Reviewing a minibinder for 2-C-methyl-D-erythritol 4-phosphate cytidylyltransferase

The starting design is an 82-residue minibinder that lays its strands and loops against the C-terminal region of 2-C-methyl-D-erythritol 4-phosphate cytidylyltransferase from Geotalea uraniireducens. All structures and effects on binding here are computed, reflecting a prediction model's judgment of the interface, and none is measured.

Target: MRVTALVPAAGMGKRMGADINKQYLLLEGKPILAHTLAVFELAPFVDDIYVITPEAEIPYCREHVVEQFGFTKVRGVVAGGKERQNSVLNGLRAIDASDEDDVVLIHDGVRPFIPTAVLKRSVEVATAEDGALVAVPAKDTIKTVEAGIVTGTPPRENIWLAQTPQTFRYGIIRAAHELAAAEGFLGTDDASLVERLGRQVHVVMGDYRNIKITTPEDMLLAEAFLKSVNSER

Starting design: MEIYEFEYYTVYLRESSLGQPYALATANDADEEDIENVLLVLFYDEDGDIEARDFAGPDDDDEAYKLFDEDLVLDLFLDYIQ

The two are predicted to dock like this:
Amino acid sequence: MRVTALVPAAGMGKRMGADINKQYLLLEGKPILAHTLAVFELAPFVDDIYVITPEAEIPYCREHVVEQFGFTKVRGVVAGGKERQNSVLNGLRAIDASDEDDVVLIHDGVRPFIPTAVLKRSVEVATAEDGALVAVPAKDTIKTVEAGIVTGTPPRENIWLAQTPQTFRYGIIRAAHELAAAEGFLGTDDASLVERLGRQVHVVMGDYRNIKITTPEDMLLAEAFLKSVNSER
Amino acid sequence: MEIYEFEYYTVYLRESSLGQPYALATANDADEEDIENVLLVLFYDEDGDIEARDFAGPDDDDEAYKLFDEDLVLDLFLDYIQ
């Protein structure tokens, strides 16, 4: 059974003449994407890595992330599509999978703080069941709203915030994505596409520190997290 | 940088690499080389208001959660930024 990490890297906003794509912003001297890939490179239960990035960024990603930091498990850097769902499907089609029972972890390239224990548990659950969704319980009360008016308050004890990885057997996740593409359906995440097949997706307890780095405030938090490892009295 | 050590948690008052002040609270009994000990970060948001991000989870069984005082951390941060 092979385990493949499939890493959609955030699409390029305006790269030239404006802001650098956030996944290439440096955190302690390394691009955010490099921090994320290192987690999979070092995980002994991960065999292969595929990175999905905008086509125009592929040479940069190969040279300045994969080669520069020596990620030996990276088997390909794959061109993304218009939406995250299209990019993931492109990545799934590029995986050299010979067995439907091989495992795929789909993990955001801007989530560098995923604990290795959570990754391992996600693989174990996806191996025993059909799929695993890393998530954390909601801390805040959630309201449904229509036209500026509160319409309901779902029971908070049943509300979880989805994170990544989202981990599945290859045959299941490939079929879910191919069906969605054939029907023109856009889901909000990979797990929602598997749910559409009538398959059960099991929750794996995540970590509130497993943040998606998308704002300047997230960069400050990321810096604080890394300095906590080296905190001295 | 300023450091305040309490029995079950420690508060660091630091500046980021961009010169932004923040407070970091960490659990003392957690692995010091692991970000899983981070309890709280206080910082200025883009509107100039102080934001608190709480990272303590339901699986954390450290005494730090029982004795952690967010209001005290805020007071220390306010003194630091004056």

Residues numbered below 100 here are the binder's, and the rest are the target's. The binder's Q20, Y22, L24, V41 and F43 cover a target helix bearing L220, L221, A224 and S228, while S17 hydrogen-bonds to E223. From a binder loop, F55 reaches Y208, R209, L221 and F225. Several backbone hydrogen bonds run to the target's R209 and K139, and D54 forms a salt bridge with K139. Each variant is compared with the parent sequence, meaning the best design so far.

Through N37D/D45E/E46K, predicted affinity falls sharply. In the parent, N37 grazes S228, D45 grazes E217, and E46 makes a backbone hydrogen bond to E217 despite their like charges. Lysine might seem a good match for E217, but the variant cannot be placed reliably, so its contacts offer no explanation.

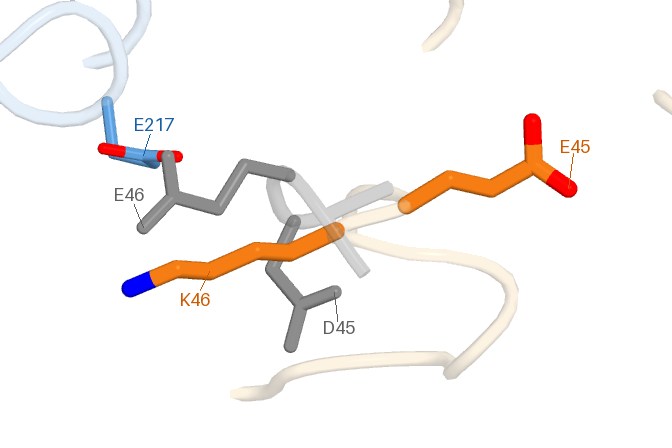
E46K and D45E beside E217, with old side chains gray, new ones orange and target residues blue. In every panel, a dashed line is a polar contact in that particular model; only those that persist from model to model count as bonds in the text.

Assuming the binder acquires E46L/F55L/P58L, the complex is expected to be less stable. L46 removes the like charge near E217, L58 trades M205 for P137 and Y208, and R53 gains a salt bridge with D218. However, L55 loses both L221 and the backbone hydrogen bond to R209, which may outweigh those gains.

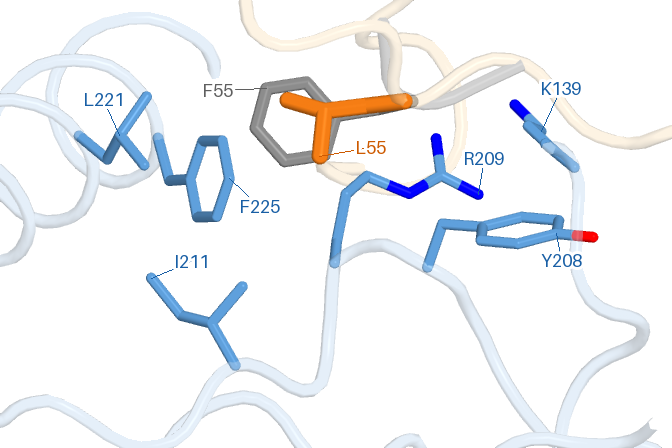
F55L with target residues Y208, R209, L221 and F225.

The Y12E/F55Y/D60E change hurts predicted binding. Positions 12 and 60 give up marginal contacts, and the salt bridge from D54 to K139 disappears. Y55 keeps most of phenylalanine's partners but loses L221, perhaps because its hydroxyl is poorly suited to that greasy spot.

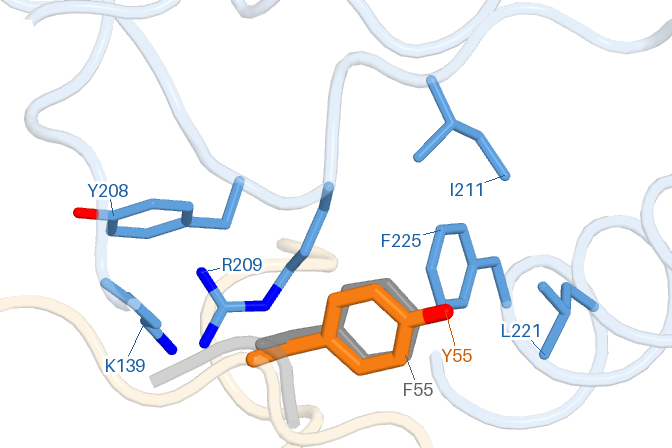
F55Y with target residues Y208, R209, L221 and F225.

With E15A/S17I/Q20V, modelled affinity drops steeply. E15 has no lasting contact to lose, but isoleucine cannot make S17's side-chain hydrogen bond to E223, and valine is shorter than the Q20 that rests on L220. No dependable pose emerges, so these are only possible causes.

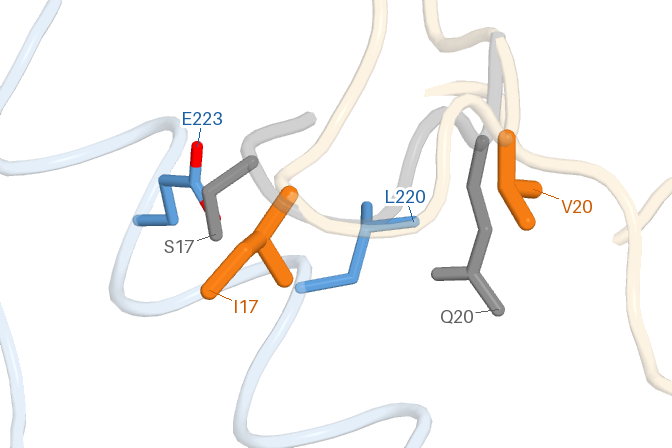
S17I and Q20V near the target's L220 and E223, overlaid on the parent's pose.

A binder carrying Y12T/E33G/R53Y is predicted to form a less stable complex. T12 loses a faint contact with S231, G33 still brushes V229, and Y53 lies against L221 as arginine does. R14 now meets the like-charged K227, a possible cost, but the contacts give no clear explanation.

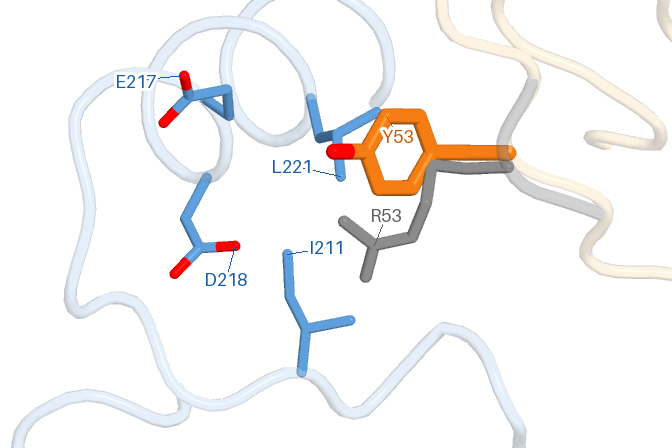
R53Y with target residues E217, D218 and L221.

The Y12R/V41F/D59I change badly hurts computed binding. R12 stays off the target, I59 settles against M205, and F41 extends from L221 to L220 and A224. Yet the binder shifts, separating Q20 from L220 and L24 from S228 and breaking I35's backbone hydrogen bond to R209. The ring may be too bulky for valine's place.

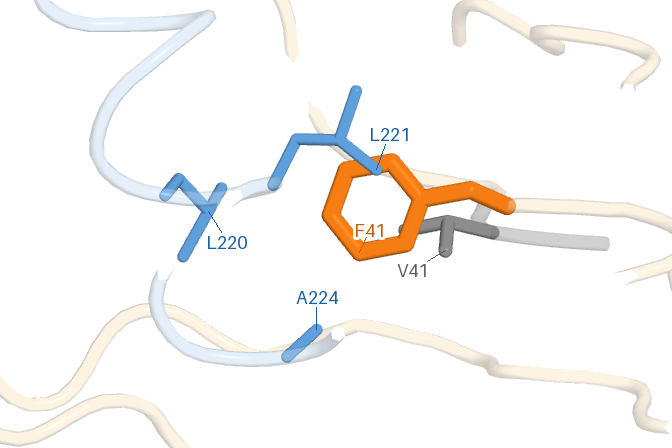
V41F with target residues L220, L221 and A224.

Modifying the binder with S17G/D45H/F55Y greatly lowers predicted affinity. H45 makes fuller contact with E217 than aspartate does, but G17 retains only the backbone hydrogen bond to E223, and Y55 again misses L221. Losing both the serine hydroxyl and that hydrophobic contact could account for the drop.

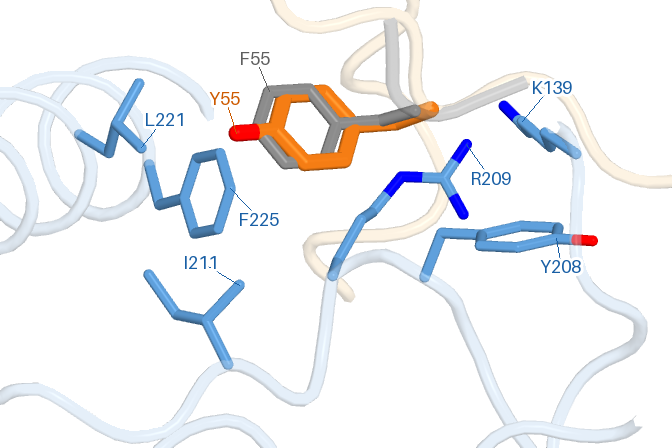
F55Y with target residues Y208, R209, L221 and F225.

If the binder takes on Y12D/L24V/E32N, the modelled complex is less stable. D12 and N32 lose light contacts near the target's C terminus, and the shorter V24 meets A224 instead of S228. The binder moves, and new contacts from L39 apparently do not make up for I35 losing F113 and its hydrogen bond to R209.

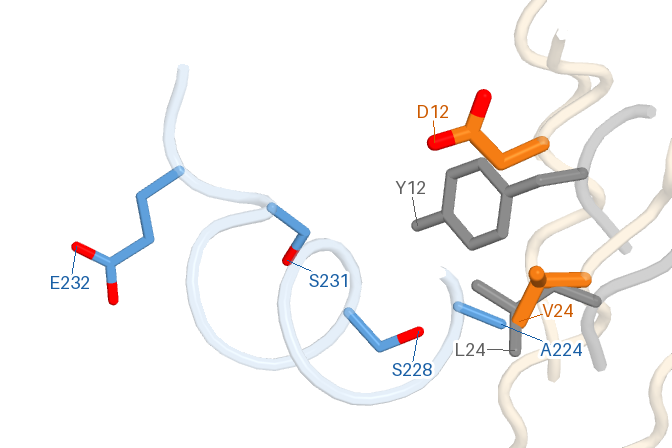
L24V and Y12D with target residues A224, S228 and S231.

The E5F/Q20L/E33K change is roughly neutral for predicted binding. Position 5 remains off the interface, L20 takes over glutamine's contact with L220, and K33 leans on S231 where glutamate skims V229. These positions seem tolerant, but the parent sequence stays.

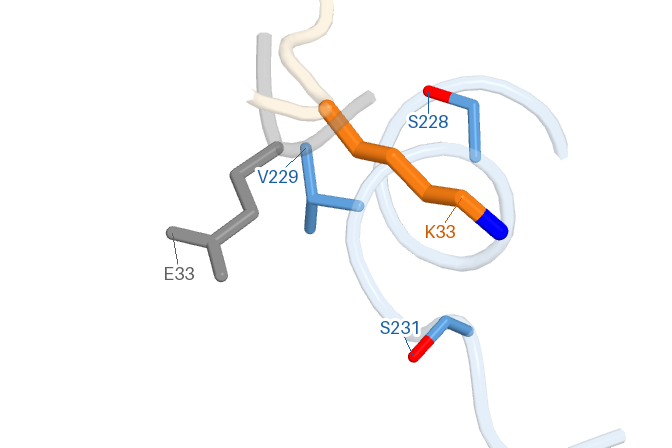
E33K with target residues S228, V229 and S231.

Through F43D/D59E/D60Y, expected affinity falls a long way. F43 spans E217, L220 and L221, whereas D43 reaches only L220 and puts a charge beside nonpolar surface. E59 also brings a like charge close to D207. Both are plausible costs, despite a new hydrogen bond from Y60 to R209.

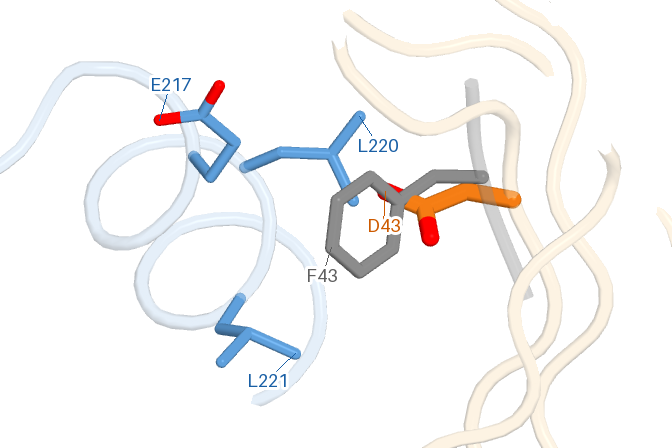
F43D with target residues E217, L220 and L221.

Assuming R14L/Y22L/F55V, the complex is predicted to be less stable. L14 gains firmer contact with K227, but L22 loses A224, and both V55 and the unchanged F43 lose L221. The smaller side chains seem to leave the helix less well covered, although R53 picks up D218.

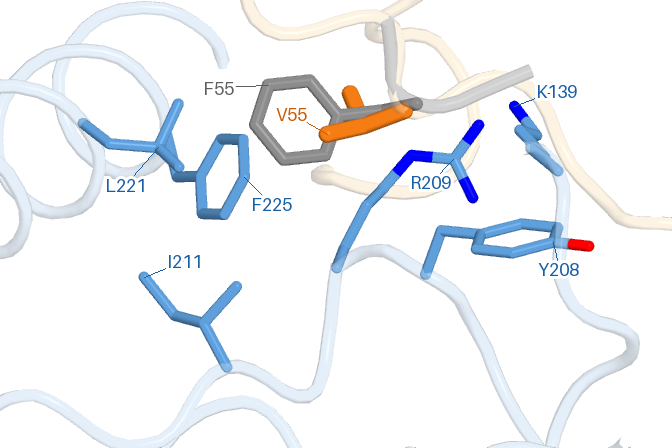
F55V with target residues Y208, R209, L221 and F225.

The E32V/E46A/A56R change helps predicted binding. V32 gives up glutamate's glancing contacts, while A46 and R56 preserve the backbone hydrogen bonds to E217 and K139. The likeliest benefit is relief of the repulsion between E46 and E217, though E46A is not isolated, and the earlier variants that remove this charge lose out alongside other mutations. This becomes the parent sequence, with all three mutations carried forward.

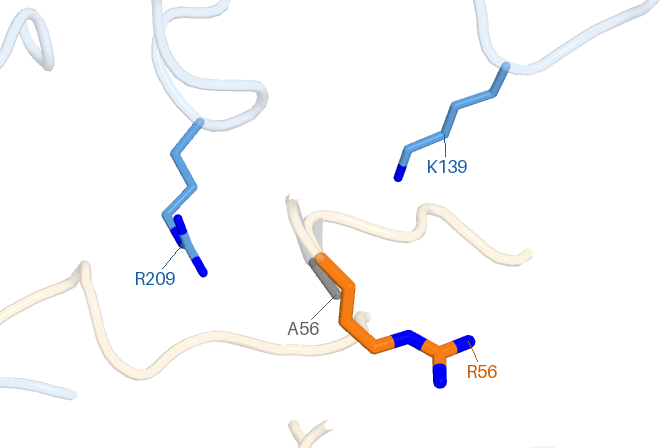
A56R with target residues K139 and R209.

With D34S/I35P/F68L added, computed affinity rises. Where D34 only skims the helix end, S34 hydrogen-bonds to S228 and the backbone of F225 and nestles against V229. P35 keeps F113, F225 and the backbone hydrogen bond to R209, and may stiffen the loop. E36 gains P115 and R14 engages K227, while L68 stays away from the target. A better-seated loop is a reasonable inference, and all three mutations join the parent sequence.

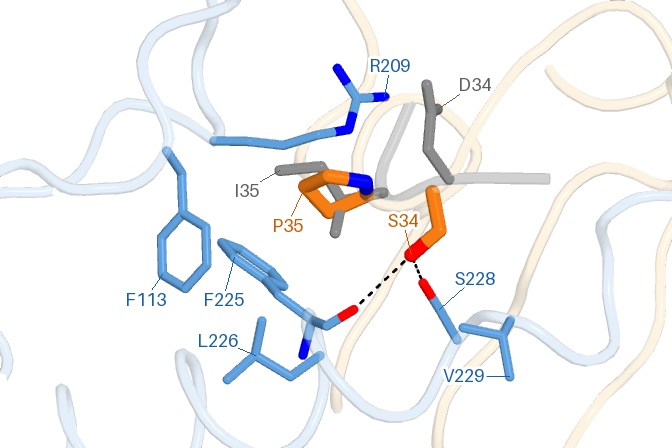
I35P and D34S with target residues F113, R209, F225, S228 and V229.

Should the binder acquire Y22V/A27N/F55A, the modelled complex becomes far less stable. Position 27 makes no lasting contact either way, and V22 loses A224. A55 touches only R209, without its hydrogen bond, which probably leaves a gap beside Y208, L221 and F225.

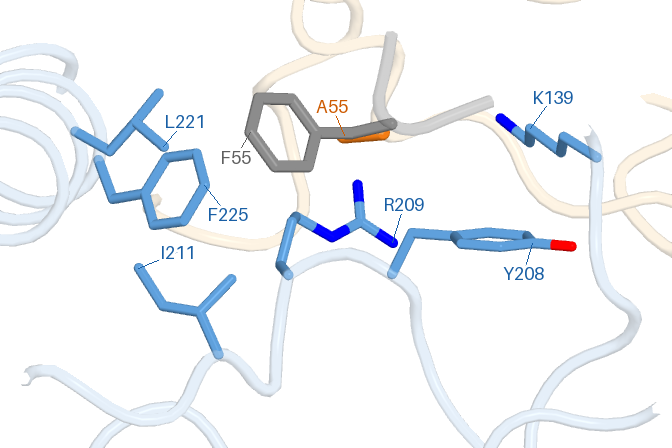
F55A with target residues Y208, R209, L221 and F225.

The S16H/N37D/R56E change is predicted to hurt binding severely. H16 adds E223 to serine's contact with L220, but D37 loses the hydrogen bond that N37 makes to S228 in this parent, and E56 loses the backbone hydrogen bond to K139. The binder shifts and S34 also leaves S228, suggesting that the loop has come unseated.

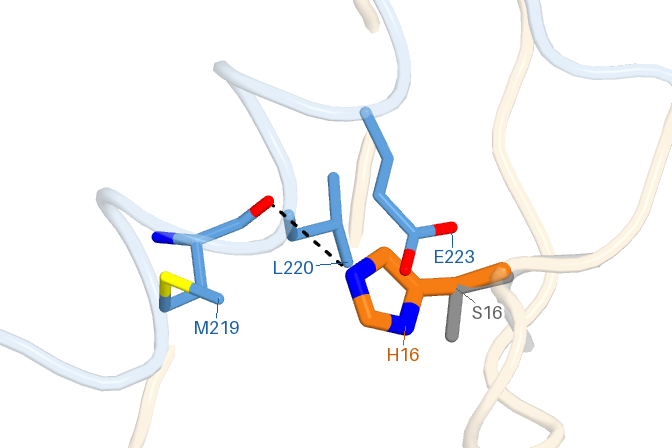
S16H with target residues M219, L220 and E223.

Through T26V/F43W/F55N, predicted affinity declines sharply. V26 presses more closely on S228, and W43 keeps phenylalanine's partners. The polar N55, however, retains only a contact with R209, and S34 loses its hydrogen bonds. Removal of the ring at 55 is again a likely contributor.

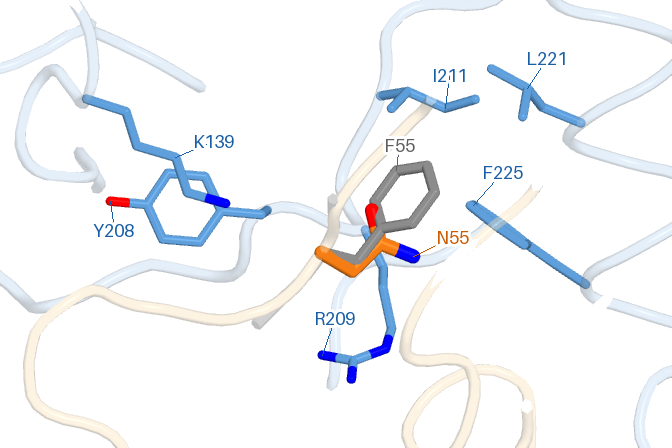
F55N with target residues Y208, R209, L221 and F225.

Given V41Q/F43Y/R56K, the complex is expected to be much less stable. In the parent, V41 and F43 share L221, and R56 binds K139 through its backbone. Adding polar groups over L221 may be the problem, but there is no trustworthy pose to check this against.

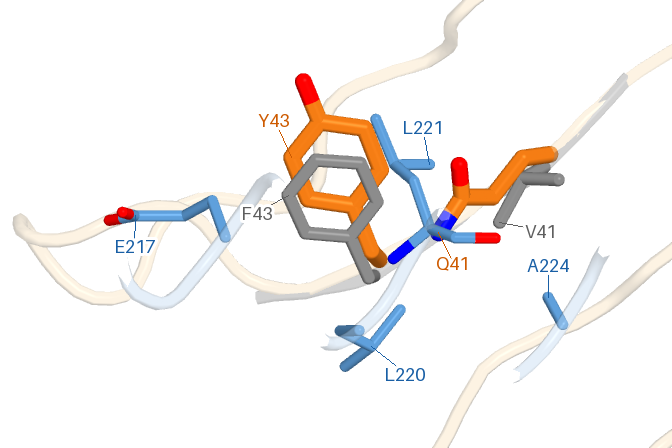
F43Y and V41Q near the target's L220, L221 and A224, overlaid on the parent's pose.

The best design overall carries E32V/D34S/I35P/E46A/A56R/F68L. It is predicted to bind better than the starting design, and its interface is modelled with confidence.

Final design: MEIYEFEYYTVYLRESSLGQPYALATANDADVESPENVLLVLFYDADGDIEARDFRGPDDDDEAYKLLDEDLVLDLFLDYIQ

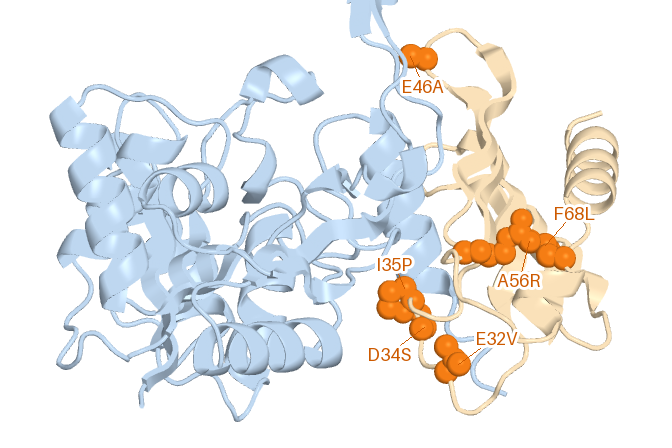
The whole final complex, with the target pale blue, the binder pale orange and side chains that differ from the start as orange spheres.

The predictions favor nonpolar cover over the target's L220, L221, A224 and F225, although every variant combines mutations and so no single preference is proven. Phenylalanine at binder position 55 has the most support, since every replacement tried loses L221 and belongs to a poorer variant. Around it, the favored arrangement has a compact valine at 41, a nonpolar ring at 43, and Y22 and L24 along the helix. Positions 5, 20 and 33 appear to allow some freedom.

At the edges, the predictions favor serine at 17 for E223, S34 and N37 for S228, proline at 35 against F113 and F225, and a small neutral residue at 46 beside E217. The salt bridge from D54 and the backbone hydrogen bonds to K139 and R209 are worth preserving. The predictions argue against acidic side chains near E217 or D207, aspartate at 37, polar groups over L221, and extra bulk that adds local contact while displacing the rest of the binder.